Client: Which surface of the target does this minibinder cover?

Consultant: It lies along a helix near the C-terminus of 2,3,4,5-tetrahydropyridine-2,6-dicarboxylate N-acetyltransferase from Actinomycetes, and reaches onto neighbouring strands and loops that offer leucines, a methionine and arginines.

Client: Here is the target: MTSSDAQIISVPTYGTPVVDDSCYIAPGGRLAGDVTLHANVGIWFNAVLRGDYEPIVIGEGSNIQDNVSGHVDTGYPLTLGKNVSVGHNAVIHGCTVEDDCLIGMHATVMNGAVIGKGSLVAAGALVLEGTIVPPGSLVAGVPAKVRRELTPEEQEAVRQNAANYRKRLEIYKAEATA

And the 67-residue starting binder: GEDYSDEEVRRIISDNPVIRGMFRIFVDIYYGDPDNLTEEEFLEYARIFIDLAERRGGFDYLFFALF

In silico complex, binder last:
């Protein structure tokens, strides 16, 4: 479901975004160029994904929250795994975010960074270029450092955020269809 | 906010593993080391956490606001 106020933009040379029919794109959402959204992805209000040098791929069940900016650089595609949450006003730039991660609101993840499966990047953190975060990590600060390993219960709490956004996605899709 | 007894606060935090995990992350981010809380610190931070959740419509919505 693409809201009437959302934009899917073809960029010569880089292509047209490919959006699974199950996705929701909220008002103000913008996708440009080489962007692929897999099943049940939510692009929330005013989020922008621009794939005009390298591809952007957003895995199934992931949510890109309000005012998120996603961009790439030559040699630095943007790839999110399954059930990734990207918090309000975050910047995800030329990085890899593996399954089940939560990128906290207003955090920045820079080119070449890899956020390992099941990790939490705390609100406002700055993950510098090329940073490799092991799976199940808590990452915080400016510049961001791996603080510790998350416990199994903490990792489950992180996964719950994507599950909650999955429920909210169905609510907003139903409202838009009515 | 609600006026929960200390026992009620402990139950709210302890009975649901997802809420326990959220609380530990909340403590670590905002106050520090969740493994070295005094009983007084635990209750203080837990009351703040519960109040935040209640103001936002429950724990299901808490991550929308805090992380």
């Amino acid at each position: 479901m693409t809201s009437s106020d959302a934009q899917i933009i073809s960029v010569p040379t880089y292509g047209t975004p490919v959006v699974d029919d199950s996705c929701y794109i909220a008002p103000g959402g913008r996708l440009a160029g080489d962007v692929t959204l897999h099943a049940n992805v939510g692009i929330w209000f005013n989020a922008v994904l621009r794939g005009d040098y390298e591809p952007i791929v957003i895995g199934e069940g992931s949510n890109i929250q309000d005012n998120v900016s996603g961009h790439v650089d030559t040699g630095y595609p943007l790839t999110l795994g399954k059930n990734v949450s990207v918090g309000h006003n975050a910047v995800i730039h030329g990085c890899t975010v593996e399954d089940d991660c939560l990128i906290g609101m207003h955090a920045t993840v820079m080119n070449g960074a890899v956020i390992g499966k099941g990790s939490l990047v705390a609100a406002g953190a700055l993950v510098l270029e090329g940073t490799i975060v092991p799976p199940g990590s808590l990452v915080a600060g400016v510049p961001a450092k791996v603080r510790r390993e998350l416990t199994p219960e903490e990792q489950e709490a992180v996964r719950q955020n994507a599950a909650n956004y999955r429920k909210r996605l169905e609510i907003y899709k139903a409202e838009a269809t009515a | 906010g609600e006026d929960y007894s200390d026992e009620e606060v402990r139950r709210i935090i302890s009975d649901n593993p997802v809420i326990r995990g959220m609380f530990r992350i909340f403590v670590d981010i905002y106050y520090g080391d969740p493994d070295n809380l005094t009983e007084e610190e635990f209750l203080e931070y837990a009351r703040i956490f519960i109040d935040l959740a209640e103001r936002r419509g429950g724990f299901d919505y808490l991550f929308f606001a805090l992380f």

How do they meet?

Consultant: The binder's second helix covers target E153 to Q160 and extends to L120, L138 and R148. Its fourth helix continues along the target helix to R168. All structures and outcomes here are computed predictions rather than measurements.

Client: Each round mutates the parent, meaning the best binder so far. What would you expect from D28Q/D60Y in round one?

Consultant: Expect weaker binding, likely. Binder D28 forms salt bridges with target R147 and R148, and binder D60 has a backbone hydrogen bond with target N164. Neutral glutamine cannot keep those bridges, which may be the cost, but the variant has no reliable pose to confirm it.

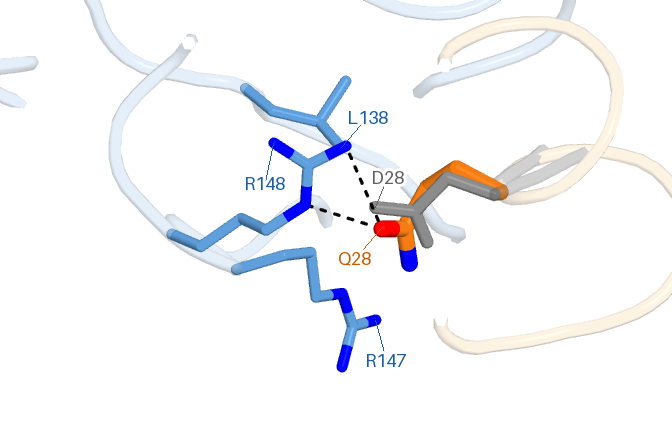
D28Q near target L138, R147 and R148, with the old side chain gray, the new one orange and target residues blue. The close-ups each come from a single predicted structure, whose polar contacts are dashed; the text counts only contacts that most of the models share.

Client: How would R20D/M22Y change the interaction?

Consultant: It is predicted to weaken it. Binder R20 pairs with target E153, while M22 only grazes target A157 and Q160. The variant's placement is uncertain, but aspartate would plausibly turn attraction to E153 into repulsion.

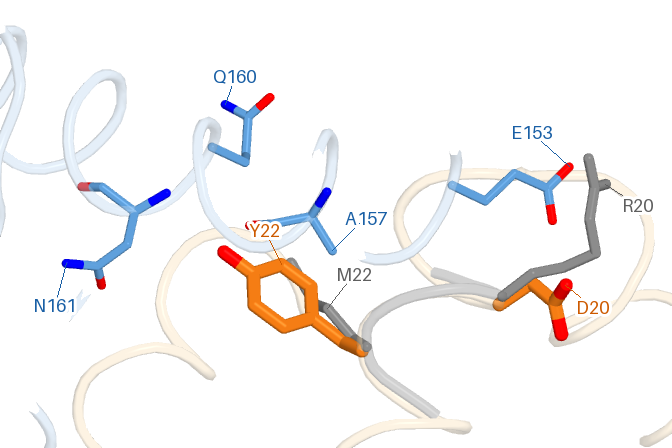
R20D/M22Y laid onto the parent's pose, near target E153, A157 and Q160.

Client: What happens when the binder carries I25V/F64M?

Consultant: Predicted binding deteriorates. Binder I25 rests against target L120 and E154, and F64 against target N164 and Y165. A shorter side chain and a missing ring could both reduce packing, though the new contacts cannot be assigned.

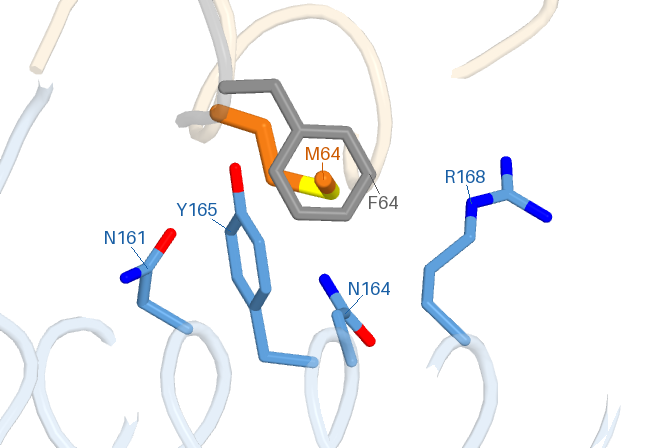
F64M beside target N164, Y165 and R168.

Client: Is R20N/M22K/Y61I expected to enhance or reduce affinity?

Consultant: It is expected to reduce it, so the starting binder remains the parent. The mutations remove the charge that pairs with target E153 and the ring that leans on target R168, and add a lysine near target A157. With no dependable pose, I cannot divide the blame.

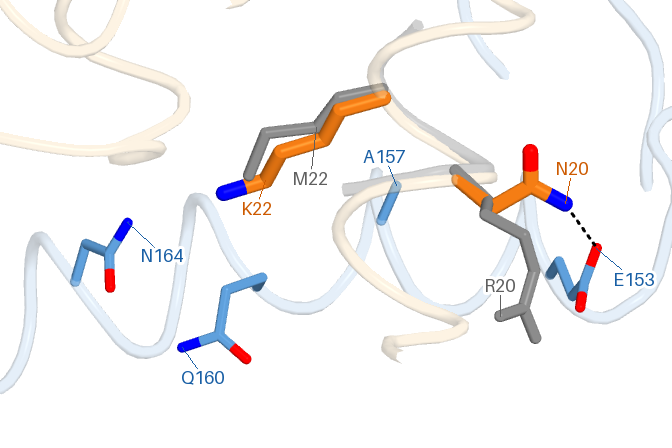
R20N/M22K near target E153, A157 and Q160.

Client: Would R20K/F63S bind less well than the parent?

Consultant: No, it is predicted to bind better, and becomes the parent. Binder K20 lies against target E153 in place of arginine's salt bridge. F63 packed against target A157 and N161, whereas S63 just brushes N161. Binder P17 and Y61 also lose their packing, so the contacts do not explain the gain.

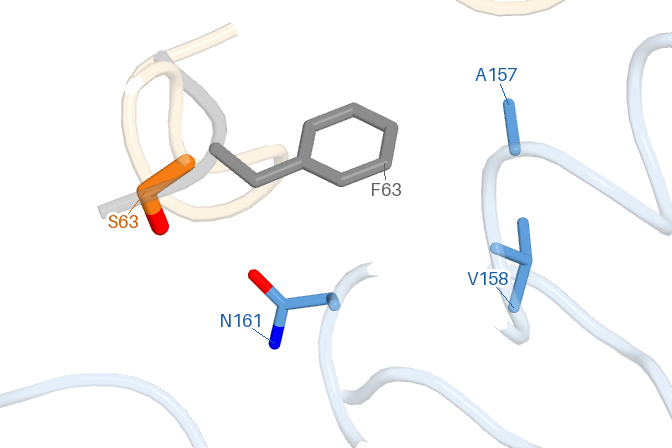
F63S beside target A157, V158 and N161.

Client: Does M22F/F64L impair binding in round six?

Consultant: Yes, modelled binding is impaired. Binder F22 keeps methionine's contact with target A157 and adds Q160. F64 only skims target N161 in this parent, while L64 reaches target L102, V158 and N161. Backbone hydrogen bonds appear too, though binder V18 loses target A157. More contact does not ensure a better prediction.

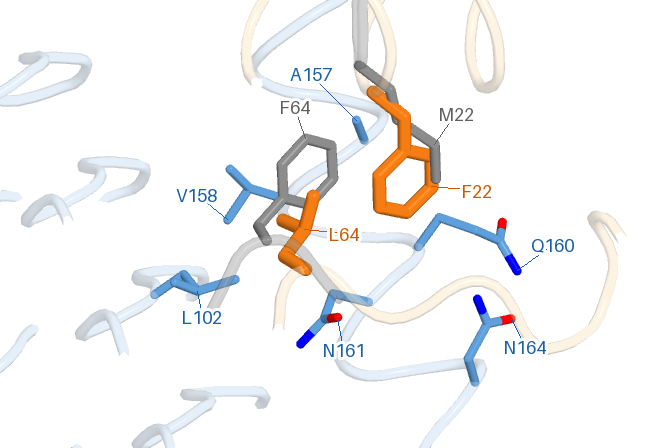
M22F/F64L among target L102, A157, V158, Q160 and N161.

Client: What would you expect from D28E/F64Y?

Consultant: Expect weaker binding, likely. Binder E28 preserves aspartate's contact with target L138 and its salt bridge to R148. Y64 settles against target Y165 and R168, and S63 against target N161. Nothing there clearly accounts for the decline.

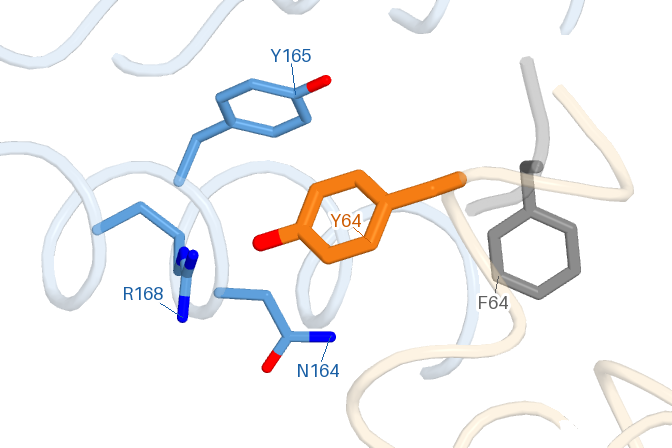
F64Y near target N164, Y165 and R168, with the parent laid onto the new pose.

Client: How would G21A/L66F change the interaction?

Consultant: It would greatly weaken predicted binding, leaving no trustworthy pose. Binder G21 lightly touches target E153, E154 and A157, as L66 does target M105. Glycine may let the helices approach where even a methyl group would crowd them, but the bulkier F66 could also be responsible.

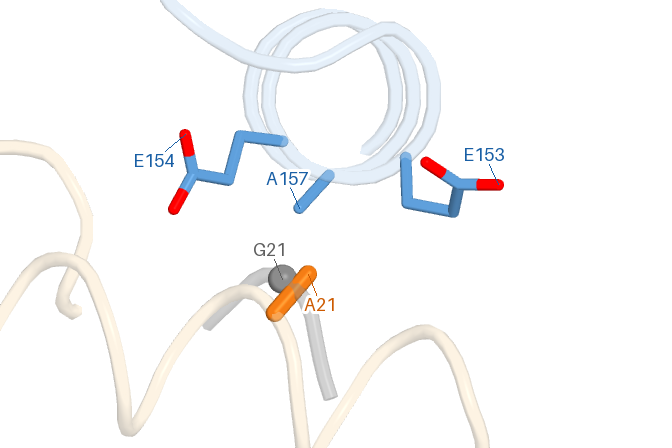
G21A facing target E153, E154 and A157.

Client: What happens with P17S/D28S?

Consultant: Computed binding deteriorates. Binder S17 trades proline's glancing contact with target E153 for a hydrogen bond to E156. S28 hydrogen-bonds to target R148 but gives up the salt bridge and the packing against L138. A neutral hydroxyl may be a poorer partner for that arginine.

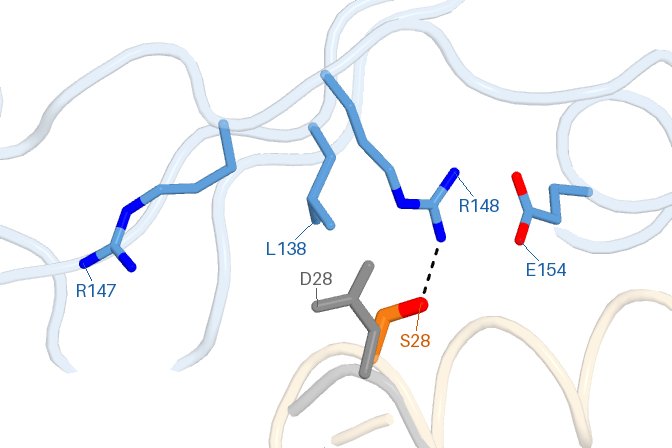
D28S beside target L138, R147 and R148.

Client: Is I25A/L66Q expected to enhance or reduce affinity?

Consultant: It is expected to reduce it sharply. The variant cannot be placed with confidence. Alanine probably leaves a gap where binder I25 meets target L120 and E154, although the polar Q66 near target M105 may contribute.

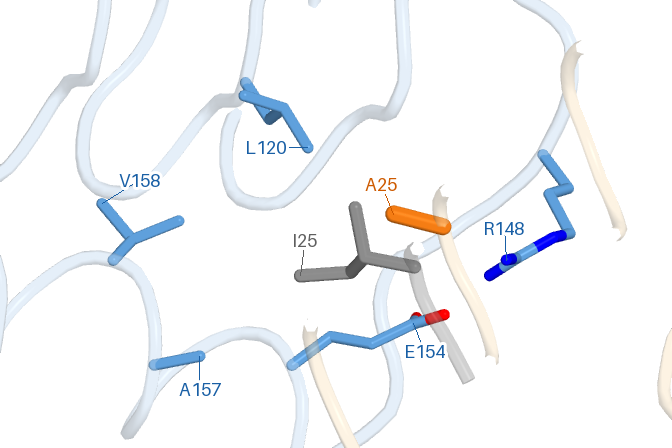
I25A near target L120, E154, A157 and V158.

Client: Would I25L/F64D bind less well than the parent, which still carries only R20K/F63S?

Consultant: No, it is predicted to bind better, and both mutations carry forward. Binder L25 keeps isoleucine's contacts with target L120 and E154. Where F64 hardly engaged, D64 hydrogen-bonds to target Y165 and forms a salt bridge with R168. A carboxylate suits those partners, though its effect is not separated from leucine's.

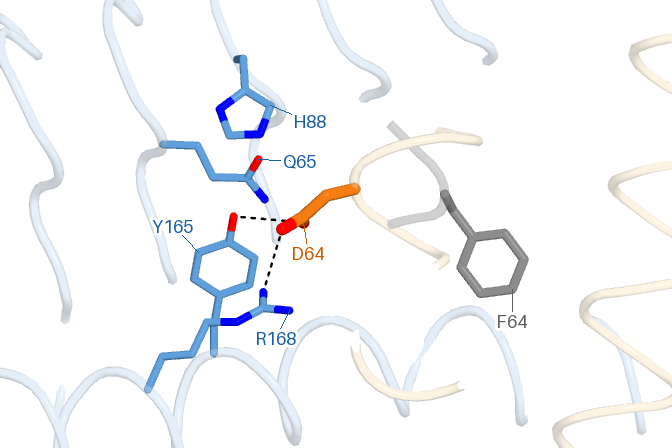
F64D near target Y165 and R168, with the parent laid onto the new pose.

Client: Does V18A/L25F impair binding in round twelve?

Consultant: No, it improves predicted binding and becomes the parent. Binder F25 retains target L120 and E154 and adds L150, A157 and V158, a hydrophobic patch suited to a ring. A18 keeps target E156 and Q160 but releases A157, perhaps making room. The gain comes despite a lost salt bridge between binder K20 and target E153.

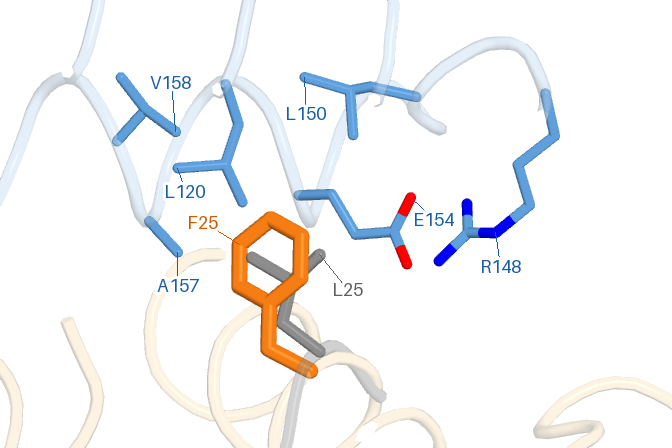
L25F among target L120, L150, E154, A157 and V158.

Client: What would you expect from K20V/R24M/P34N?

Consultant: Expect much weaker binding. Binder K20 rests against target E153, R24 forms a salt bridge with target E154, and loop residue P34 scarcely meets target R148. No reliable pose emerges. Removing both positive charges from that acidic patch may outweigh any relief of repulsion between binder R24 and target R148.

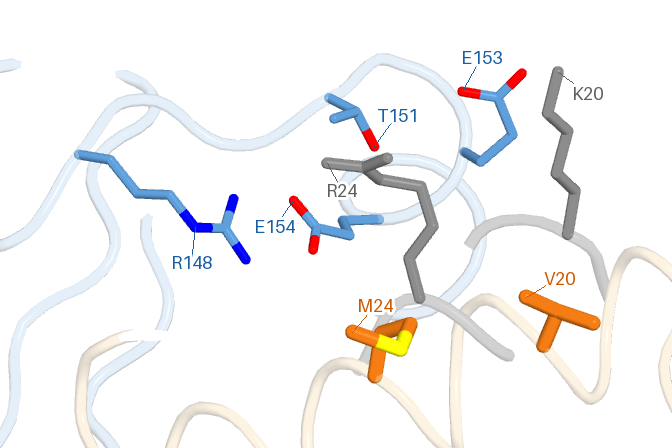
K20V/R24M near target R148, E153 and E154.

Client: How would M22W/D64Y change the interaction?

Consultant: It is predicted to weaken it greatly. Binder W22 makes fuller contact with target A157 than methionine does, but Y64 lies against target H88, abandoning aspartate's bonds to Y165 and R168. Binder D60 also loses its backbone hydrogen bond with R168. Losing this polar network is a plausible cause.

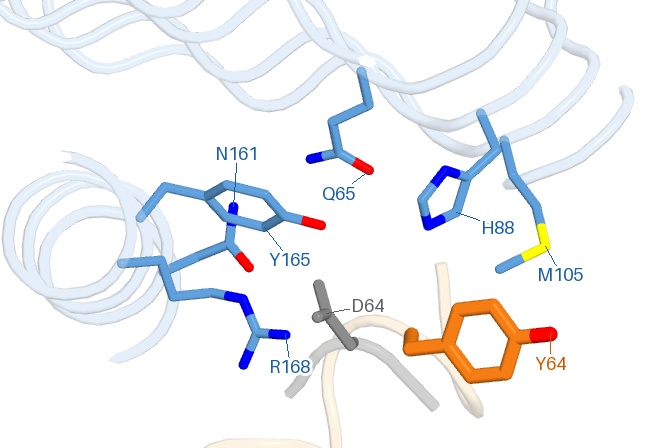
D64Y with target H88, Y165 and R168.

Client: What happens with A18V/M22L/D64Y?

Consultant: Predicted binding deteriorates. Here binder Y64 packs against target N164, Y165 and R168 and hydrogen-bonds to R168, but the salt bridge is gone. Binder V18 and L22 gain packing against target A157 as F25 loses it, and D60 loses a backbone hydrogen bond with target N164. Both D64Y rounds suggest the charge matters, though neither isolates it.

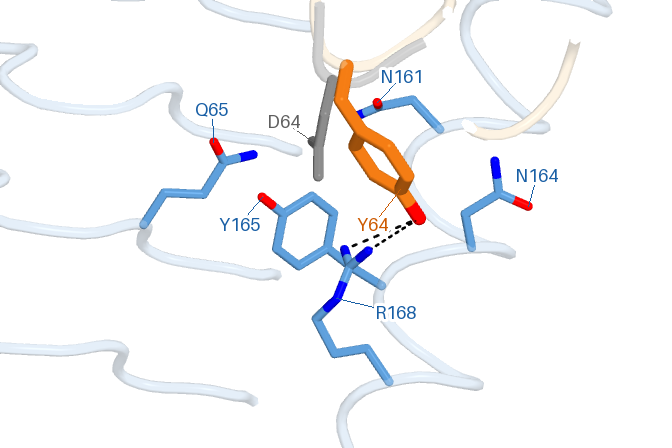
D64Y beside target N164, Y165 and R168.

Client: Is M22L/F25L/I29R expected to enhance or reduce affinity?

Consultant: It is expected to enhance it, and is kept. Binder L22 grazes target A157 as methionine did, and L25 retreats to target L120 and E154. R29 just reaches target A123, where I29 had no steady contact. Binder F67 gains target N161, while P17 loses packing and D60 loses backbone hydrogen bonds. These contacts leave the improvement unexplained.

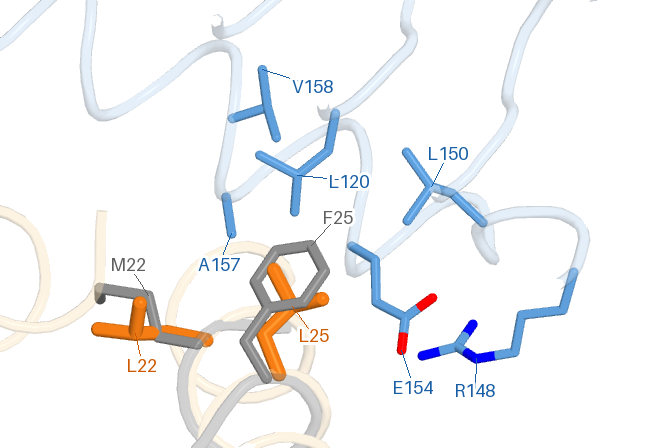
M22L/F25L near target L120, L150, E154 and A157.

Client: Which design comes out best overall?

Consultant: That one, carrying V18A/R20K/M22L/I25L/I29R/F63S/F64D. It is predicted to bind far better than the start, with a confidently modelled interface. Its sequence is: GEDYSDEEVRRIISDNPAIKGLFRLFVDRYYGDPDNLTEEEFLEYARIFIDLAERRGGFDYLSDALF

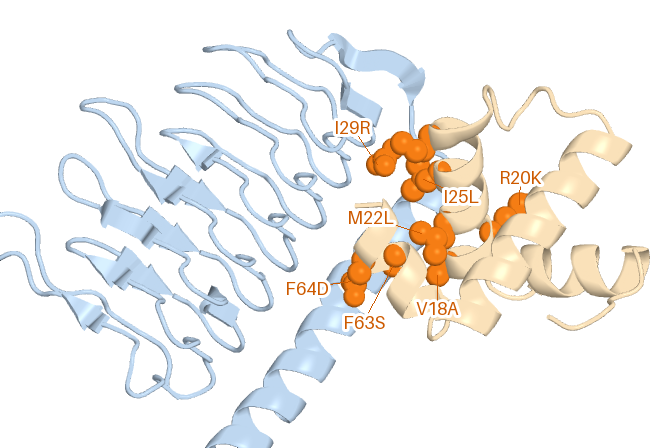
The final complex, with the target pale blue, the binder pale orange and side chains that differ from the start as orange spheres.

Client: What does this target want from a binder?

Consultant: The predictions favor matched charges around a modest hydrophobic contact. On the binder's second helix, that means K20 and R24 facing target E153 and E154, and D28 facing target R148. Position 25 covers target L120 with leucine or phenylalanine, while small A18 sits against target E156 and Q160.

On the fourth helix, they favor short polar side chains: binder D60, S63 and D64 bond to target N164, N161 and R168 respectively. The binder's terminal F67 packs against target L102, L120 and N161, and its backbone hydrogen-bonds to that of M105.

They disfavor variants that remove the positive charges at binder positions 20 and 24, replace D28, shrink position 25 to valine or alanine, enlarge G21 and L66 together, or put an aromatic ring at 22 or tyrosine at 64. Every round combines mutations, so each preference is an inference about its position.